# Side-chain replacements in an antibody Fv directed at a bacterial DNA alkylation repair enzyme

Target, a bacterial DNA alkylation repair enzyme: MAHLTARMTNALKYFSIEDSEVTSAERLAIEIERKYSSRILGEVLQNIYVRYNDYPNMLIGICKSIGYFELNDVMPWGPTMLVGLLSHKNESVKEYAVAIVENWADVDLLPLLKNLDCASVWLKEYIQDVVSYLEECNVLRKEII

Starting Fv: VH: QVQLVQSGAEVKKPGSSVKVSCKASGGTFGRYRISWVRQAPGQGLEWMGWIMIIFGKANYAQKFQGRVIITADESSNTAYMELNSLKSEDTAVYYCAKRPDYGEDGDESYSYFALGIWGQGTMVTVSS VL: DIVLTQTPLSLPVSLGDQASISCRSSQSVEELYGFGVLHWYLQKPGQSPKLLIYKVSNRASGVPDRFSGSGSGTDFTLKISRVEAEDLGVYFCSQYEDKFRYTFGAGTKLELK

This is the structural model for those sequences.
């Protein structure tokens, strides 16, 4: 546990958001999930989230690592972390968290978007777009049993 | 205003591969869902797949599963579509497209599912 | 998969005519969703498709008010009150499918008699 957390912390400290490929942090997250479990990955990421909450670039790296996975693969810890990321004071962290919701496209996430405080007009508009998207998906999802 | 600019026309032999690029410029980074749609000469539109550039994660139409690879480069805001094992029936114009930008007129209501911005198209000709 | 059936496939007109194009969906998305997700595109000769109407009846930015969309259930209609030369081309309806897929109708060619 502590050694995985240290490896993941180092990967998050030194990744570039500008990389177009899977980052070293994303590769390590995949390795941890595959080799150990989703639960272990969740514990690692939650420990880093708590300790480095004032480091927006590390939280953005966590968002990209979580967003790689499907929602079902990161239940139940994924949505729990997402609540914290969406509520974060840094607007870039919020933006990446909203992008996770957009990528997962699960109607059950809709409540997470409805009470967000954000100062930026562009982020408010982005959230409104994702809400509309989830509402359209919700209707489509209800047809699929 | 956001523009989607695609790579140039290509002539390919059967059995080869083609990779078409689509660069988004003038808009917000990384939030784009880029769809790929093709049109054979004199035919209708056929959706191939899509990617969210920010996560580099693609979904494919069943018809193209296993032959198409859609990738992205977030730093350059570029999506790529690679089609393998080309056949003559793959001769088509290949388009990238995305939803309209948000934050325009206050009176407009956009659908996430509308494809409001289209690239200029890339003609791919597969001939023996 | 949703199938979109457009009629007619070819619509010869004179300038100034009214035109009506039909799109029928194999599944009623509106009955399930409480709103439509059907869109209309115009592709002029030699050009990329352009969004014309979104969510059944809303005109995209810059689209003249002579274009109107309507419909519910499985039956949708695009109307042009007075056809102009720049309206000639192929009209496609489109609908979102499950799992982020788009389905297009086969198209309706609006052309001069």

The site was largely helical, with a nonpolar patch around Gly67, Ala99 and Ile100, aromatic residues including Trp122, Tyr126 and Tyr133, and the acids Glu95, Glu102, Asp129 and Glu136. Target residues carry no prefix, whereas H: and L: mark the antibody's heavy and light chains, each numbered sequentially. All structures were predicted, and every binding outcome was computed from them rather than measured.

## 1. H:F29H + H:F55H

In the starting design, H:Phe29 in CDR-H1 lay against Glu95 and Tyr96, while H:Phe55 in CDR-H2 covered Lys64, Gly67, Ala99, Ile100 and Asn103. Predicted affinity was far lower with histidine at both positions, and the starting Fv remained the working design. The candidate could not be placed reliably. Smaller, more polar rings probably sacrificed hydrophobic packing, though neither replacement could be blamed individually.

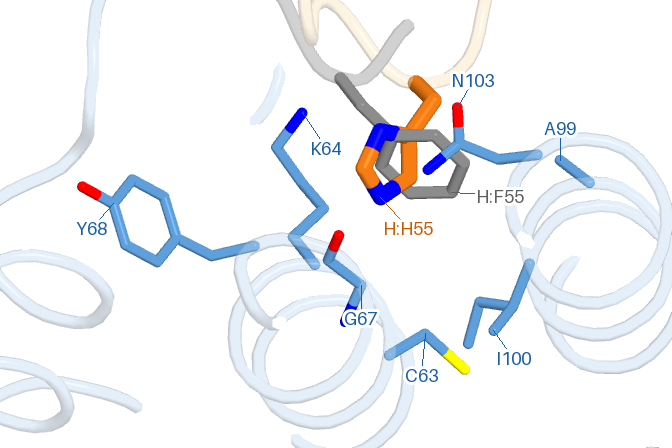
H:F55H near Gly67, Ala99 and Ile100, with the old side chain gray, the new one orange and target residues blue. Only one of the repeated predictions is pictured each time, with dashes for its possible hydrogen bonds; the text goes by what most predictions agree on, which may be fewer bonds.

## 2. H:F55V

This candidate changed only H:Phe55, substituting valine for the ring over Gly67, Ala99 and Ile100. The replacement was predicted to weaken binding greatly and was dropped. No dependable binding orientation emerged. Hydrophobicity alone appeared insufficient, perhaps because a short, branched side chain could not span the patch.

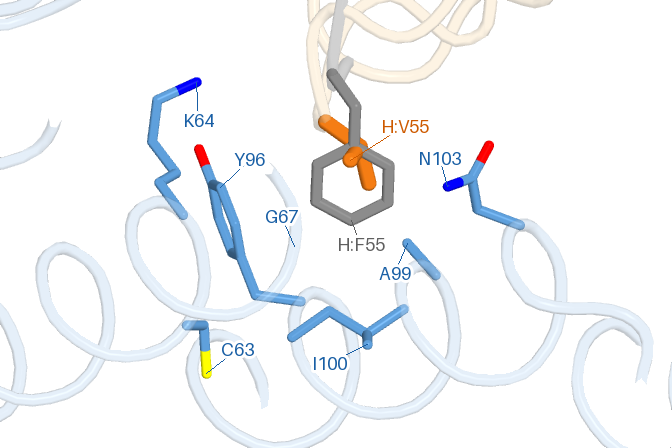
H:F55V beside Lys64, Gly67, Ala99 and Ile100.

## 3. H:R31H + H:Y112L

H:Arg31 in CDR-H1 formed a salt bridge with Glu95 and touched Trp122 and Tyr126; H:Tyr112 in CDR-H3 hydrogen-bonded to Glu102 and rested on Tyr133. The modelled interaction got stronger, and this candidate became the working design.

H:His31 only grazed Trp122, but H:Leu112 contacted Glu102, Asp129, Val130 and Tyr133. Elsewhere, H:Arg33 gained a salt bridge with Glu102 and L:Leu32 reached Leu140. Leucine may have fitted the helical surface better while freeing Glu102 for arginine, although its contribution was not isolated.

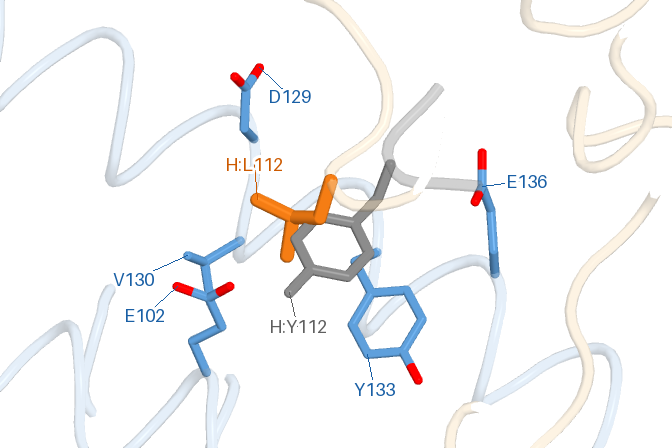
H:Y112L among Glu102, Asp129, Val130 and Tyr133.

## 4. H:F55K

Lysine replaced H:Phe55, which still occupied the patch beside Lys64 and Asn103. Predicted affinity fell sharply, so the working design stood. The resulting pose was too uncertain to assign contacts. A flexible, charged side chain was presumably costly to bury on a nonpolar surface, especially near the positive Lys64.

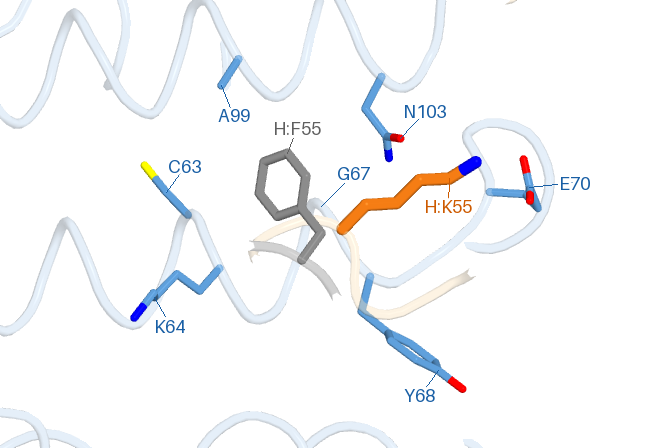
H:F55K laid onto the earlier design's pose, near Lys64, Gly67 and Ala99.

## 5. H:G106P

H:Gly106 in CDR-H3 made only glancing contact with Glu125. Proline left predicted binding about the same and was not retained. It had no stable target contact itself. L:Phe35 gained contact with Cys137 and L:Lys55 paired with Glu136, while H:Met52 lost Glu102 and L:Leu32 lost Leu140. These changes may have offset one another.

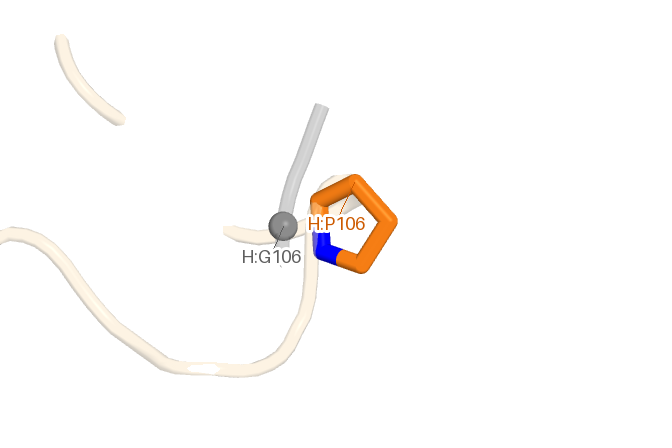
H:G106P with the old binder laid onto the new pose and no target residue close enough to draw.

## 6. H:F29Y

H:Phe29, by now lying against Glu95, Trp122 and Tyr126, received a hydroxyl group. This replacement was predicted to strengthen binding and entered the working design. H:Tyr29 rested on Trp122, framework residue H:Glu74 packed against Tyr96, and L:Lys55 formed a salt bridge with Glu136. The ring's own contacts did not explain the gain, which may have reflected adjustments elsewhere.

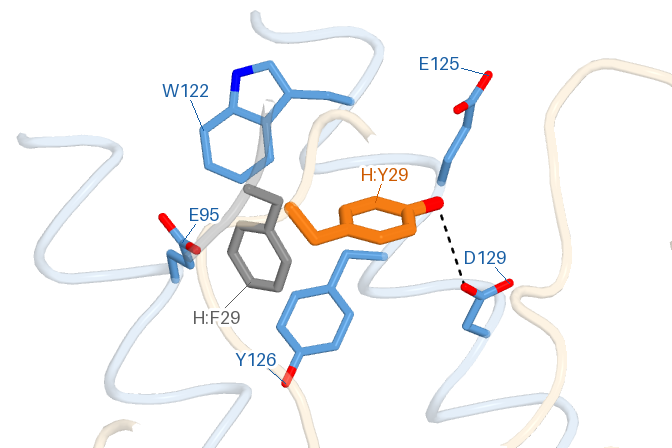
H:F29Y with Glu95, Trp122, Tyr126 and Asp129.

## 7. H:G56S

H:Gly56 in CDR-H2 brushed Val22, Glu26 and Tyr68. With serine there, predicted affinity was essentially unchanged, and glycine was kept. H:Ser56 touched Val22 and hydrogen-bonded to Glu26. The new bond perhaps only repaid the cost of displacing water from both partners.

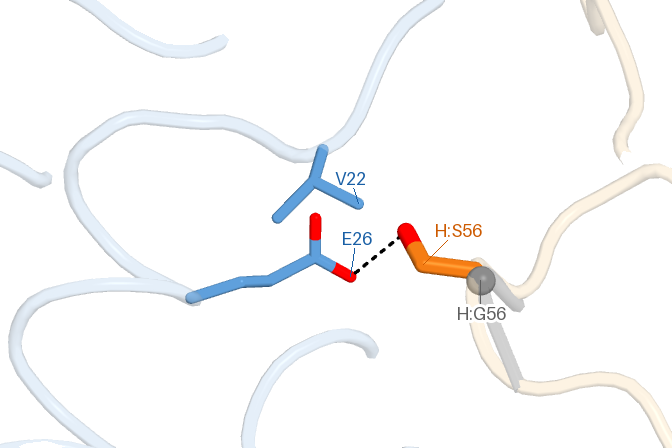
H:G56S next to Val22 and Glu26.

## 8. H:S111A + L:F100L

H:Ser111 in CDR-H3 had no persistent target contact, whereas L:Phe100 in CDR-L3 lay against Ala105 and Tyr133. The pair was expected to hurt binding and was discarded. Neither new side chain engaged the target steadily, and H:Glu74 lost its packing against Tyr96, although H:Tyr102 gained a hydrogen bond to Asp129. Loss of the light-chain ring was a plausible cause, but the serine replacement may also have mattered.

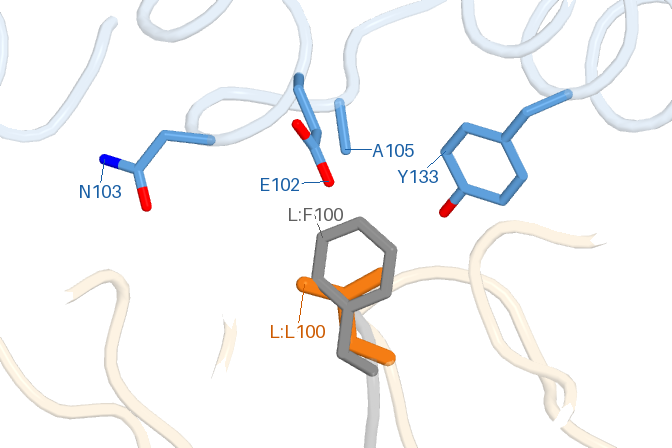
L:F100L near Ala105 and Tyr133.

## 9. H:I54V + H:G56E

In CDR-H2, H:Ile54 touched Tyr96, and H:Gly56 sat at the fringe of Val22, Glu26 and Tyr68. The modelled interaction got weaker, and neither replacement was kept. H:Val54 still met Tyr96, while H:Glu56 scarcely reached Tyr68. H:Thr28 and H:Tyr102 gained contacts with Trp122, but H:Glu74 no longer packed against Tyr96. Since serine had been tolerated at H:56, repulsion between glutamate and Glu26 was one possibility; valine's smaller volume was another.

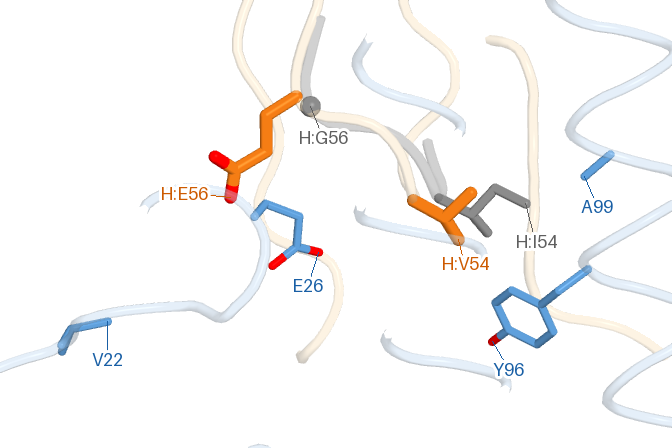
H:I54V + H:G56E with Val22, Glu26, Tyr96 and Ala99.

## 10. H:R33H + H:F55Y

H:Arg33 in CDR-H1 formed a salt bridge with Glu102, and H:Phe55 covered the patch around Ala99. Predicted affinity was lower, leaving the working design unchanged. H:His33 hydrogen-bonded to Glu102, while H:Tyr55 retained Gly67 and Asn103 but lost Lys64, Ala99 and Ile100. The missing charge pair, a poorly accommodated hydroxyl, or both could have been responsible.

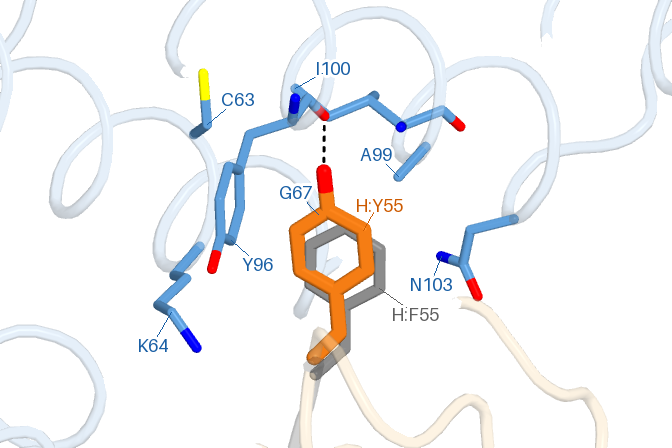
H:F55Y beside Gly67, Ala99, Ile100 and Asn103.

## 11. H:M52F + H:F113L

H:Met52 in CDR-H2 contacted Ala99, Glu102 and Asn103; H:Phe113 in CDR-H3 contacted Tyr133, Glu136 and Cys137. Together the replacements were expected to help binding, and both were carried forward.

H:Phe52 kept methionine's partners, whereas H:Leu113 released Tyr133, which H:Arg99 now touched. H:Tyr29 gained Asp129, H:Arg33 exchanged its salt bridge for a hydrogen bond to the Glu102 backbone, and H:Glu74 lost packing against Tyr96. A rigid ring may have filled the space at H:52 better, or leucine may have made room around Tyr133; the effects were not separated.

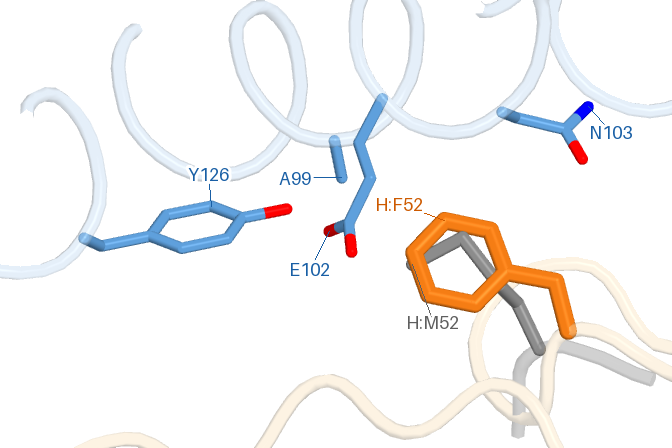
H:M52F near Ala99, Glu102 and Asn103.

## 12. H:T28I + L:Y96F

H:Thr28 in CDR-H1 skimmed Trp122 and Glu125, and L:Tyr96 in CDR-L3 had no lasting target contact. These replacements were predicted to weaken binding and were set aside. H:Ile28 met Trp122 and L:Phe96 met Tyr133, but the pose shifted. Despite gained salt bridges to Glu70 and Glu102, H:Tyr29 lost Glu125, Tyr126 and Asp129, suggesting that the added contacts displaced more useful ones.

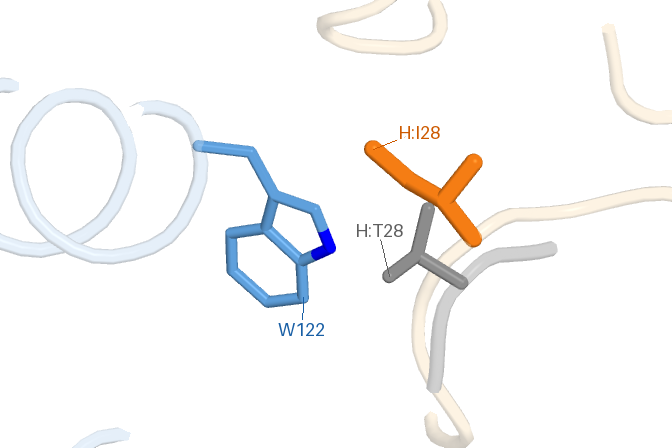
H:T28I near Trp122, with the old binder laid onto the new pose.

## 13. H:G30R

Arginine replaced H:Gly30, a CDR-H1 residue without a consistent target partner. The modelled interaction was about as strong as before, so glycine stayed. H:Arg30 formed a salt bridge with Glu95, H:Glu74 regained packing against Tyr96, and L:Phe35 reached Cys137 and Arg141. Desolvating and ordering the long side chain may have cancelled any benefit.

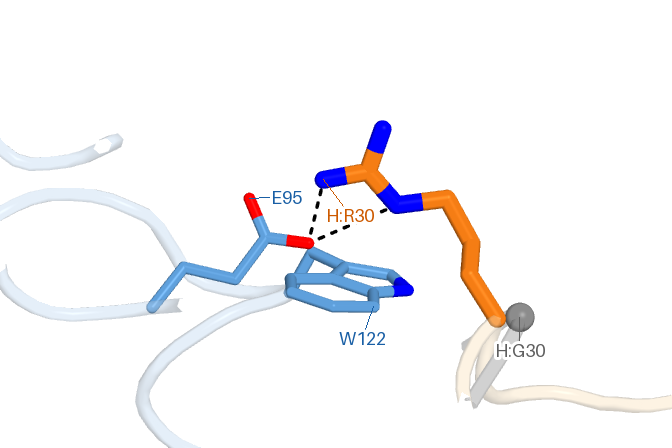
H:G30R with Glu95 and Trp122.

## 14. L:E30L

L:Glu30 in CDR-L1 lightly touched Ile144. Leucine was expected neither to help nor to hurt appreciably, and was not adopted. It packed against Ile144 and L:Phe35 met Arg141, but L:Lys99 lost its hydrogen bond to the Ala105 backbone, possibly an even exchange.

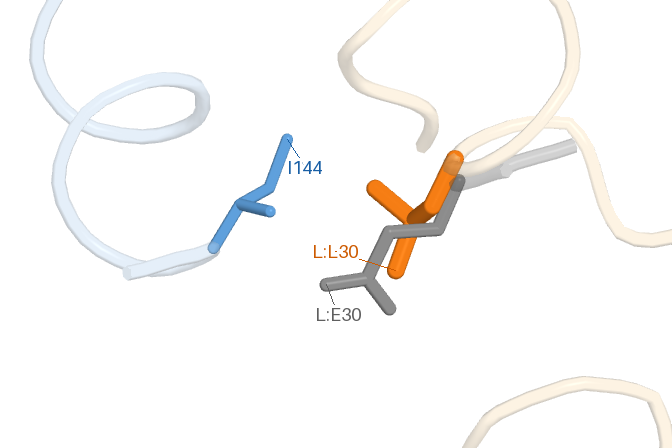
L:E30L beside Ile144.

## The final design and what the predictions favored

Candidate 11 was the best overall. It carried H:F29Y + H:R31H + H:M52F + H:Y112L + H:F113L, and had a confidently modelled interface and far higher predicted affinity than the starting Fv.

Final sequence: VH: QVQLVQSGAEVKKPGSSVKVSCKASGGTYGHYRISWVRQAPGQGLEWMGWIFIIFGKANYAQKFQGRVIITADESSNTAYMELNSLKSEDTAVYYCAKRPDYGEDGDESYSLLALGIWGQGTMVTVSS VL: DIVLTQTPLSLPVSLGDQASISCRSSQSVEELYGFGVLHWYLQKPGQSPKLLIYKVSNRASGVPDRFSGSGSGTDFTLKISRVEAEDLGVYFCSQYEDKFRYTFGAGTKLELK

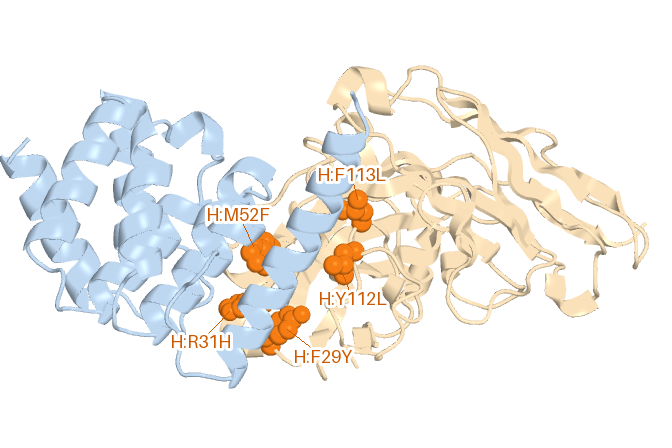
The whole final complex, with the target pale blue, the binder pale orange and side chains differing from the start as orange spheres.

The predictions most clearly favored phenylalanine at H:55, over Gly67, Ala99 and Ile100, accompanied in the final design by the hydrophobic H:Phe52 and H:Ile54. Tyrosine at H:29, finally lying against Glu125, Tyr126 and Asp129, was the only gain traced to a single replacement. H:His31, H:Phe52 and the leucines at H:112 and H:113 were supported only as members of pairs.

Around this packing, the favored design met the target's acids with complementary groups: H:Arg99 at Glu102 and Asp129, L:Lys55 at Glu136, and a hydrogen bond from H:His31 to Glu95. It also paired H:Glu74 with Lys64 and kept L:Phe100 against Ala105 and Tyr133.

The predictions argued strongly against a small or charged residue at H:55. Less directly, they disfavored shrinking L:Phe100 or H:Ile54, replacing H:Arg33, placing an acid at H:56, or making H:28 and L:96 more hydrophobic. Extra peripheral contacts alone did not raise predicted affinity.